Scientist: This site on ubiquitin-conjugating enzyme E2 S mixes nonpolar side chains with charged and polar ones, along a helix and a nearby acidic loop. How does a binder cover the greasy parts while satisfying groups that would otherwise face water?

The target sequence is: MNSMSNVENLSPQIIRRVSKELQDLTKTPPEGIHVCINEEDITDVQAIIDGPAGTPYSNGYFKVKLLLSKNFPSVPPKAFFLTKIFHPNVDTKNGEICVNTLKKDWNPDLGIKHILLTIKCLLIVPNPESALNEEAGKLLLEHYDDYSRRATMMTEIHAQASKCSKLGYKSSESRQSNIENQHSGNTSQGHAGSTSSSSVSGSDSRQSRIIQHQKESCRCY

The starting minibinder, 63 residues long, is: DREIERMVRDFLDRNDGVDDDDELYELFVREYRGSTRFFYLLKRYDEMIEDWRRRQGLRRGRR

Folding the sequences together gives this model.
């Protein structure tokens, strides 16, 4: 079951641009982003994004798809979460991602890496002003604990490594990209990485610095 | 994959007379864009083209 290939509709120079971008993403992937190549349809770009630490998406693995149309790069790609997610900027029915970079702020010179980093940043700093999921947007603004609980629950249900792929399952097991999940298992103490080895304030301070650093890295996206 | 490398090398050797890099790439795309291995052919082309051009220059430099 293949979406229609668009490769015949793109100029060779655009094909080379996309091919080189995918090669570079494979060689030197951004942290927490793992591109998956559709060998037959280079315009069908997929990637797995690790849920960023300190967010309700932590320990999750989210598959995203960029669909490059025949008018690319004049027309931005469409982007979709293929993994179910509770997020203000993601359409609940089809997973489409709403972000200004792919709409009003689209620039034909933007690359696939930039787009994937923008999506990762949307997991770190959701935008309630562009809510495709009005319930998630409202909870984010008005009842954050409820938003976080719903997003965490959806992550636990739908975004486990086994849901992404058999190979992703193996990669996650050998990768330990986020270790909080792996808690040593000596005792189930119901922690989410908070302070099991340090005082509560120490652990909270380090987690807060991690989130703040991630947010500052996202200012350009 | 040895088959992909052979395909790229055969293509480049058949098109030794094409000096414009953009034109050569366009020819490659047109020949292989229907392939189920298209991405790997493009990747291998990019890996091989610089060395192939250097060897092309040496062959022509022998006068």
């Amino acid at each position: 079951m293949n979406s229609m290939s668009n490769v015949e509709n793109l100029s060779p120079q655009i094909i080379r641009r996309v091919s080189k971008e995918l090669q570079d993403l494979t060689k030197t992937p951004p942290e927490g982003i793992h591109v998956c190549i559709n060998e037959e349809d280079i315009t069908d770009v997929q990637a797995i994004i690790d849920g960023p630490a300190g967010t309700p998406y932590s320990n999750g693995y989210f598959k995203v798809k960029l669909l490059l149309s025949k008018n690319f790069p004049s027309v931005p790609p469409k982007a979709f979460f293929l993994t179910k997610i509770f997020h203000p900027n993601v359409d609940t029915k089809n997973g489409e991602i709403c972000v200004n970079t792919l709409k009003k702020d689209w620039n034909p010179d933007l690359g696939i890496k930039h787009i994937l980093l923008t999506i990762k940043c949307l997991l770190i700093v959701p935008n309630p002003e562009s809510a495709l999921n009005e319930e998630a947007g409202k909870l984010l603004l008005e009842h954050y604990d409820d938003y976080s609980r719903r997003a965490t629950m959806m992550t636990e249900i739908h975004a486990q490594a086994s849901k992404c792929s058999k190979l992703g399952y193996k990669s996650s097991e050998s990768r330990q990209s986020n270790i909080e999940n792996q808690h040593s298992g000596n005792t189930s103490q119901g922690h989410a990485g908070s302070t099991s080895s340090s005082s509560v304030s120490g652990s909270d301070s380090r987690q807060s610095r991690i989130i703040q650093h991630q947010k500052e890295s996202c200012r350009c996206y | 994959d040895r088959e992909i490398e052979r395909m790229v090398r055969d293509f480049l050797d058949r098109n030794d007379g094409v000096d414009d890099d953009d034109e050569l790439y366009e020819l490659f795309v047109r020949e292989y864009r229907g392939s189920t291995r298209f991405f790997y052919l493009l990747k291998r082309y990019d890996e091989m083209i610089e060395d192939w051009r250097r060897r092309q220059g040496l062959r022509r430099g022998r006068r």

Colleague: We can compare each mutant of the binder with the parent, meaning the best design so far. All the structures and outcomes here are computed predictions, untested by experiment.

Scientist: Take Thr36 to Ser with Tyr40 to Phe. Thr36, in a binder loop, rests against target Glu40, and Tyr40, in helix 3, against target Glu39. Is binding up, down or flat?

Colleague: Flat, by prediction, so the parent stays. Both replacements keep those contacts, which suggests that the threonine methyl and tyrosine hydroxyl add little here.

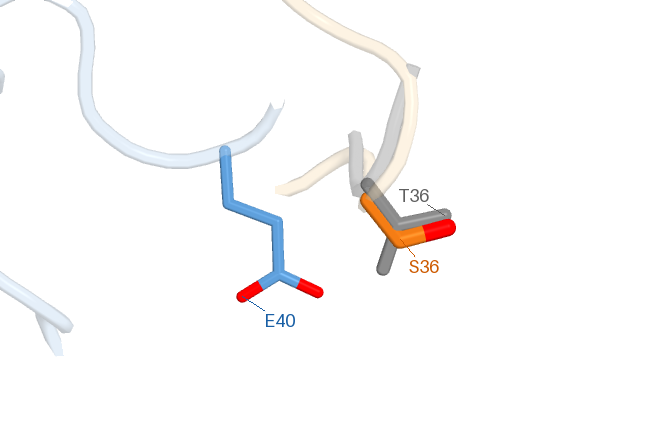
Thr36 to Ser beside target Glu40, with the old side chain gray, the new one orange and the target blue. The close-ups each come from a single predicted structure, whose polar contacts are dashed; the description keeps to bonds found in a majority of the models.

Scientist: In helix 3, Phe38 lies against target Ile15, while Ile49 grazes target Arg16. What do Phe38 to Ala and Ile49 to Val do to affinity?

Colleague: Predicted affinity falls sharply, and no reliable bound arrangement emerges. Alanine probably leaves target Ile15 poorly covered, though the valine may share the blame.

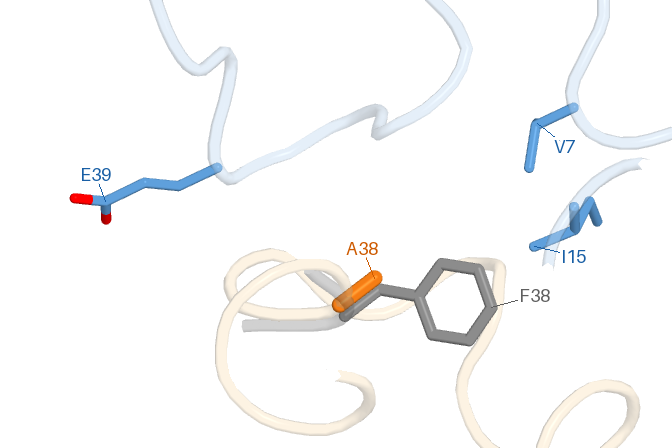
Phe38 to Ala, with target Val7, Ile15 and Glu39.

Scientist: How would you rate Phe38 to Tyr with Lys43 to Glu? Lys43, also in helix 3, leans on target Gln23.

Colleague: Most likely very harmful, and the model cannot place the binder with confidence. Burying a new hydroxyl could be costly, as could adding negative charge near the target's acidic loop.

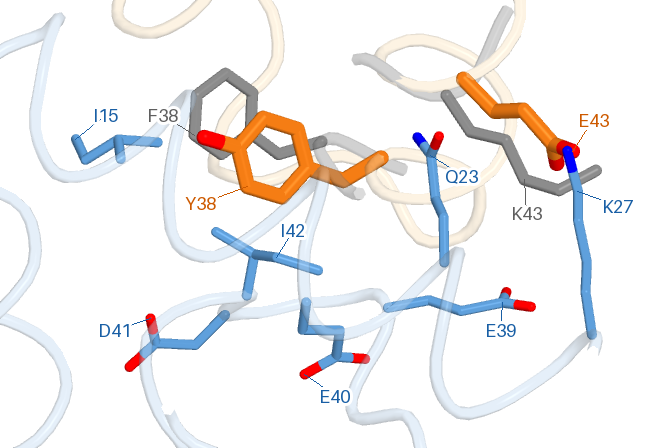
Phe38 to Tyr and Lys43 to Glu, with target residues including Ile15, Gln23 and Glu39.

Scientist: Asp22, in helix 2, brushes target Gln13. Binder Phe39 nestles among target Leu22, Gln23, Ile37, Glu39 and Ile42, and its backbone hydrogen-bonds to that of Glu39. How would Asp22 to His with Phe39 to Arg change the interaction?

Colleague: It would be expected to weaken greatly. There is no dependable complex to inspect, but a charged arginine seems a poor substitute for a ring in a largely nonpolar pocket.

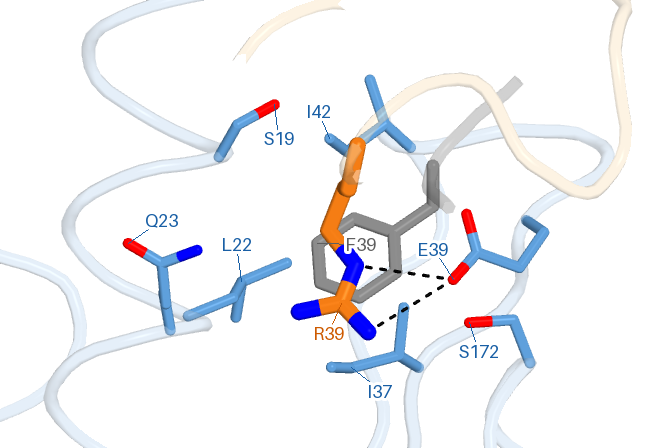
Phe39 to Arg among target Leu22, Gln23, Ile37 and Ile42.

Scientist: Is complex formation favoured by Phe39 to Arg with Asp46 to Pro? Asp46, in helix 3, forms a salt bridge with target Arg16 and a hydrogen bond with target Gln23.

Colleague: Strongly disfavoured in the prediction, with the binder's position uncertain. On top of the lost ring, proline removes a carboxylate and tends to break helices, though its own cost is not isolated.

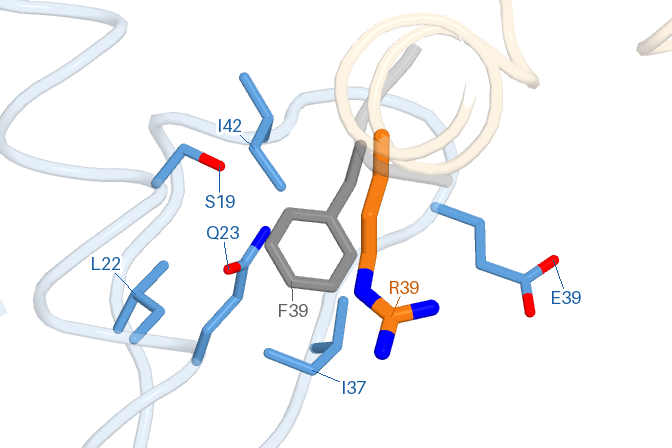
Phe39 to Arg, with target Ser19, Leu22, Ile37 and Ile42.

Scientist: Leu42, in helix 3, sits against target Ser19. Does Leu42 to His, with Ile49 to Tyr at the fringe near target Arg16, make a stronger binder?

Colleague: No, it is predicted to be far weaker, with no trustworthy docked structure. A polar ring may fit the leucine's space badly, or the tyrosine may be too bulky.

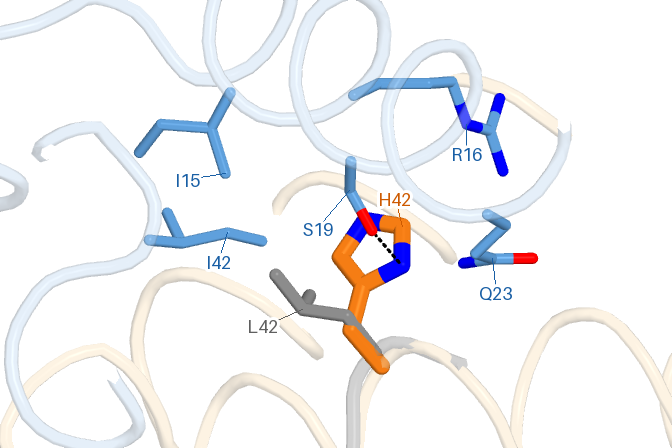
Leu42 to His, with target Ile15, Arg16 and Ser19.

Scientist: In helix 2, Glu26 touches target Pro12, and Asp22 only skims target Gln13. Which way does binding go after Asp22 to Phe and Glu26 to Asp?

Colleague: Far down, in the model, and the new contacts are unresolved. Aspartate supports a helix less well than glutamate, and the phenylalanine might be left exposed, but both are guesses.

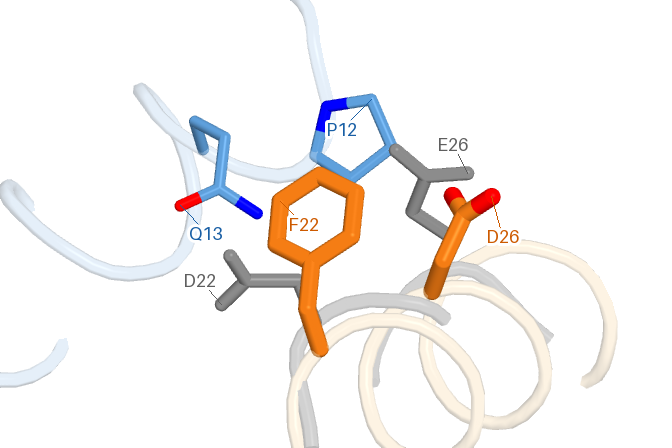
Glu26 to Asp and Asp22 to Phe, with target Pro12 and Gln13.

Scientist: Evaluate Lys43 to Tyr with Tyr45 to Ile. The lysine meets target Gln23, while Tyr45, on the same helix, hardly reaches target Arg16.

Colleague: Computed affinity drops steeply, without a settled binding mode. A rigid ring may not fit where the flexible lysine does, or Tyr45 may support the binder's own fold.

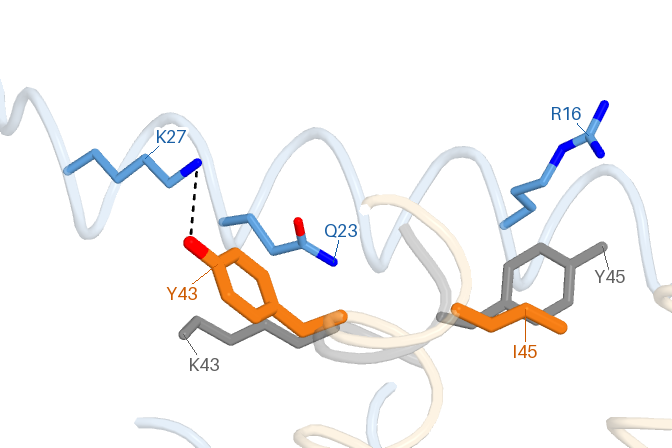
Lys43 to Tyr and Tyr45 to Ile, with target Arg16, Gln23 and Lys27.

Scientist: How do you rate Phe39 to Lys, in the pocket by target Leu22 and Ile37, together with Tyr45 to Asp at the edge?

Colleague: Severely harmful, most likely, and no convincing complex is predicted. As with arginine, the pocket probably cannot repay the cost of stripping water from a charge, although the aspartate could also hurt.

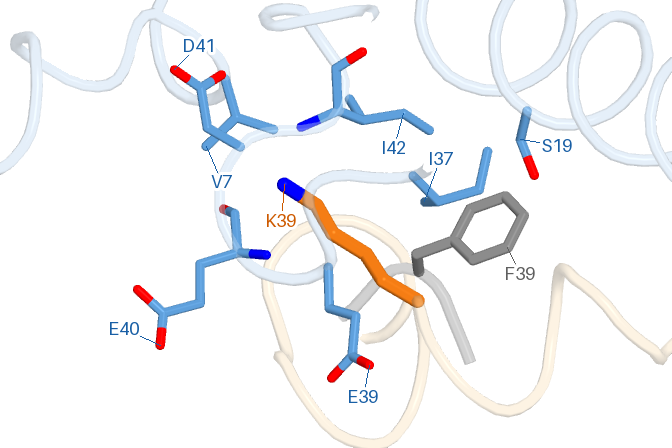
Phe39 to Lys overlaid on the parent's pose, with target Ile37, Glu39 and Ile42.

Scientist: What would Glu26 to Met and Lys43 to Ser do to the interaction? The old residues contact target Pro12 and Gln23, respectively.

Colleague: They are predicted to weaken it. Met26 reaches target Ile15 as well as Pro12, and Ser43 still meets target Gln23. But target Arg16 trades its salt bridge with binder Asp46 for one with Asp22, and hydrogen-bonds to the binder's Asp21 backbone. Binder Asp22 also meets target Pro12, while binder Thr36 and Leu42 lose their contacts. The binder seems to shift toward its helix 2 side at the expense of helix 3.

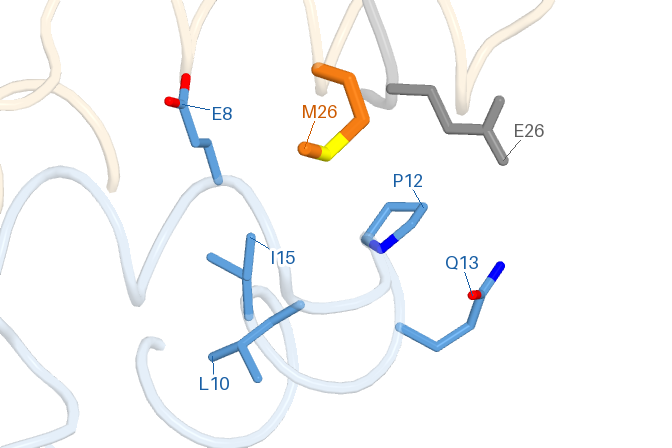
Glu26 to Met, with target Pro12, Gln13 and Ile15.

Scientist: Do Phe38 to Gly and Phe39 to Ile favour the complex? They replace the ring on target Ile15 and the ring in the pocket.

Colleague: They heavily disfavour it in the calculation, leaving no clear placement. Glycine offers no side chain and can loosen a helix, while isoleucine, though nonpolar, may lack the necessary reach.

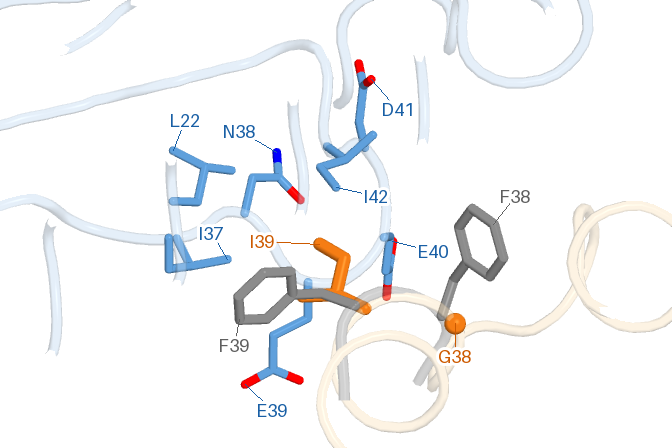
Phe39 to Ile and Phe38 to Gly overlaid on the parent's pose, with target Leu22, Ile37 and Ile42.

Scientist: Tyr25, in helix 2, lies across target Pro12 and Arg16. Is the mutant with Tyr25 to Trp and Phe39 to Asn a stronger binder?

Colleague: No, its predicted binding is much weaker and its orientation unsure. A small polar amide would probably underfill the pocket, so this says little about tryptophan alone.

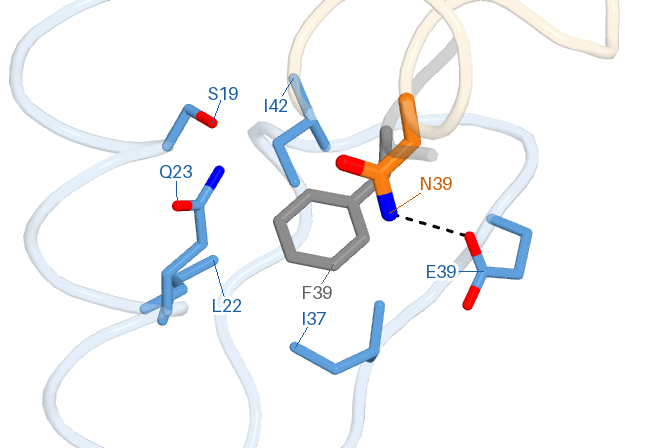
Phe39 to Asn among target Leu22, Gln23, Ile37 and Ile42.

Scientist: Consider Asp22 to Thr, just within reach of target Gln13, and Leu42 to Lys, against target Ser19. Up, down or flat?

Colleague: Down a long way, by prediction, with no reliable contacts to read. Like the histidine mutant, this hints that binder position 42 prefers a nonpolar side chain, though neither edit comes alone.

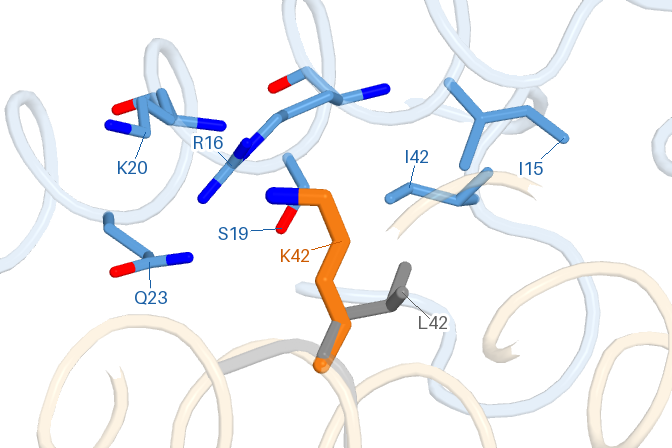
Leu42 to Lys overlaid on the parent's pose, with target Arg16, Ser19 and Lys20.

Scientist: Arg59 and Gly61, at the end of helix 3, have no lasting contact with the target. How do Arg59 to Ser and Gly61 to Thr affect affinity?

Colleague: There is no discernible effect on modelled affinity, presumably because the new residues don't engage the target either. The starting design is still the parent.

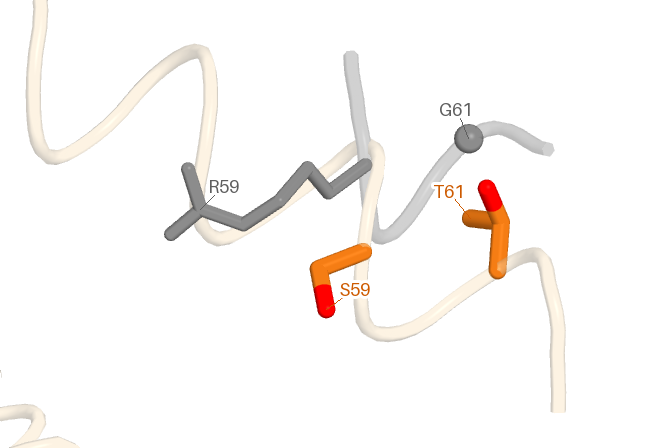
Arg59 to Ser and Gly61 to Thr, with no target residue near enough to draw.

Scientist: Rate Glu23 to Arg with Glu26 to Ala, both in helix 2. Glu23 has no regular partner on the target, and Glu26 rests on target Pro12.

Colleague: Beneficial, the prediction says, and this becomes the parent. Ala26 still touches target Pro12 and Arg23 finds no steady partner, so the contacts don't explain the gain. Alanine may stabilize the helix, or removing acids may ease repulsion within this very acidic stretch of the binder.

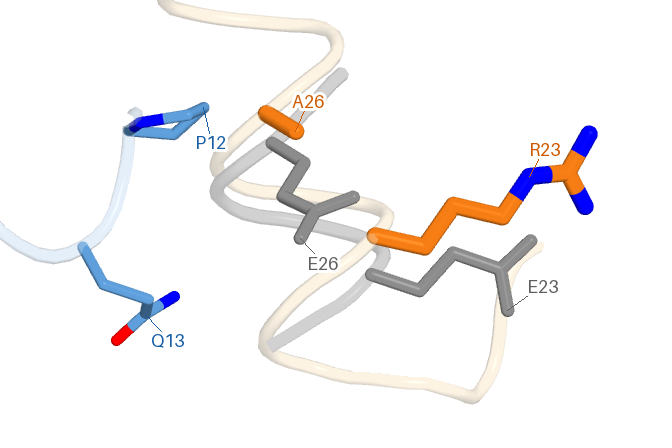
Glu26 to Ala and Glu23 to Arg, with target Pro12 and Gln13.

Scientist: In this parent, Thr36 only grazes target Glu39 and Glu40, while Tyr40 lies against target Glu39 and hydrogen-bonds to it. How would Thr36 to Ser with Tyr40 to Ser change the interaction?

Colleague: It is predicted to strengthen, and both edits carry forward. Ser36 settles against target Glu40, and Ser40 hydrogen-bonds to target Glu39 through both backbone and side chain. Binder Phe39 adds a backbone hydrogen bond to that glutamate and a contact with target Ser19. Smaller residues may let the carboxylate approach the start of helix 3, where backbone NH groups are free. The flat result for Ser36 with Phe40 points toward Ser40, but that comes from a different parent.

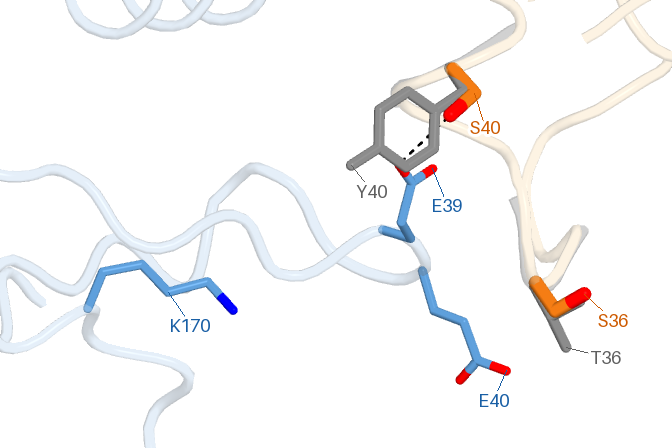
Tyr40 to Ser and Thr36 to Ser, with target Glu39, Glu40 and Lys170.

Scientist: Ser35, in the binder loop, skims target Glu39 and Glu40. Phe38 covers target Ile15 and now pairs its backbone with that of target Glu39. Do Ser35 to Arg and Phe38 to Asn favour complex formation?

Colleague: They strongly disfavour it, as modelled. Arg35 finds no stable target contact, and Asn38 hydrogen-bonds to the target's Glu39 backbone but leaves Ile15. Binder Val29, Arg33 and Phe39 lose their packing against target Ile15, Glu8 and Ser19, respectively. New contacts, from binder Asp22 to target Gln13 and binder Arg37 to target Asp41 and Ile42, apparently cannot make up for that.

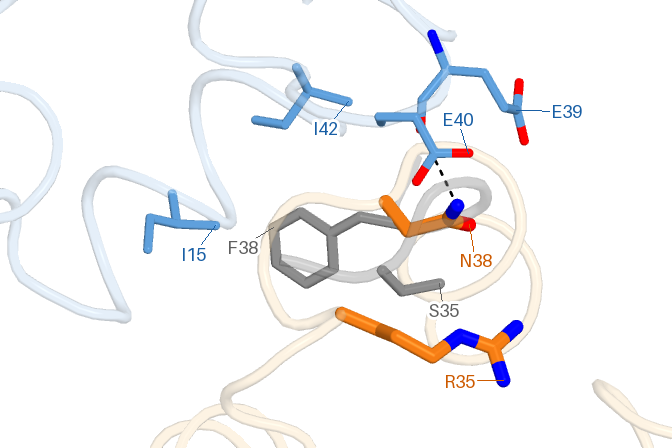
Phe38 to Asn and Ser35 to Arg, with target Ile15, Glu39, Glu40 and Ile42.

Scientist: With Ala26 on target Pro12 and Phe38 on target Ile15, do Ala26 to Val and Phe38 to Pro give a stronger binder?

Colleague: No, a far weaker one is predicted, with no well-defined complex. Proline lacks both the aromatic ring and the backbone NH that may bond to target Glu39, and valine suits helices less than alanine does.

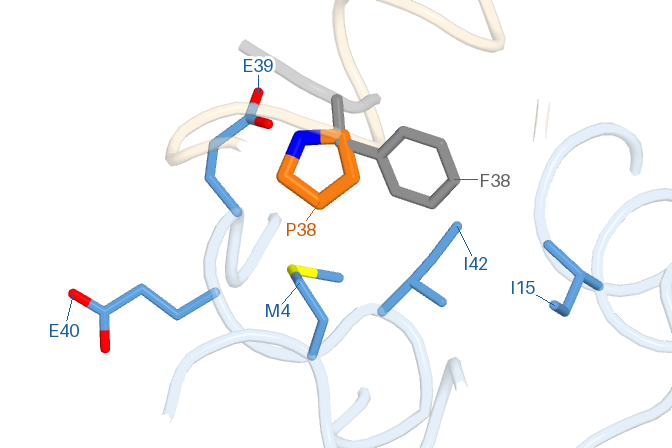
Phe38 to Pro, with target Ile15, Glu39 and Ile42.

Scientist: Which design comes out best overall?

Colleague: The one carrying Glu23 to Arg, Glu26 to Ala, Thr36 to Ser and Tyr40 to Ser. It is predicted to bind far better than the start, and its interface is modelled with confidence.

Its sequence is: DREIERMVRDFLDRNDGVDDDDRLYALFVREYRGSSRFFSLLKRYDEMIEDWRRRQGLRRGRR

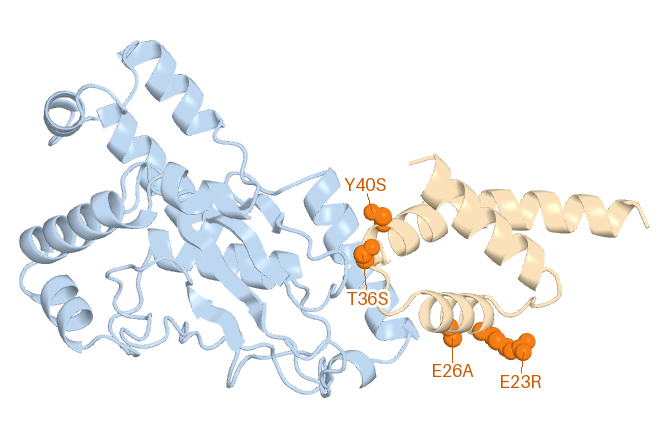
The whole final complex, with the target pale blue, the binder pale orange and side chains that differ from the start as orange spheres.

Scientist: So what does this target want from a binder?

Colleague: The predictions favour a nonpolar centre on helix 3: Phe38 over target Ile15, Phe39 among target Leu22, Ile37 and Ile42, and Leu42 against target Ser19. Every mutant replacing one of these fares far worse, although each carries another edit too.

Around that centre, the best design keeps Tyr25 on target Pro12 and Arg16, Val29 on target Ile15, Arg33 by target Glu8 and Leu10, Lys43 on target Gln23, and Asp46 paired with target Arg16. The predictions also favour small side chains at the binder's rim: alanine at 26, together with arginine at 23, and serines at 36 and 40 beside the target's acidic loop. They argue against charged, polar or smaller residues in the centre, against proline in the binding part of helix 3, and against gaining peripheral contacts at the cost of central packing.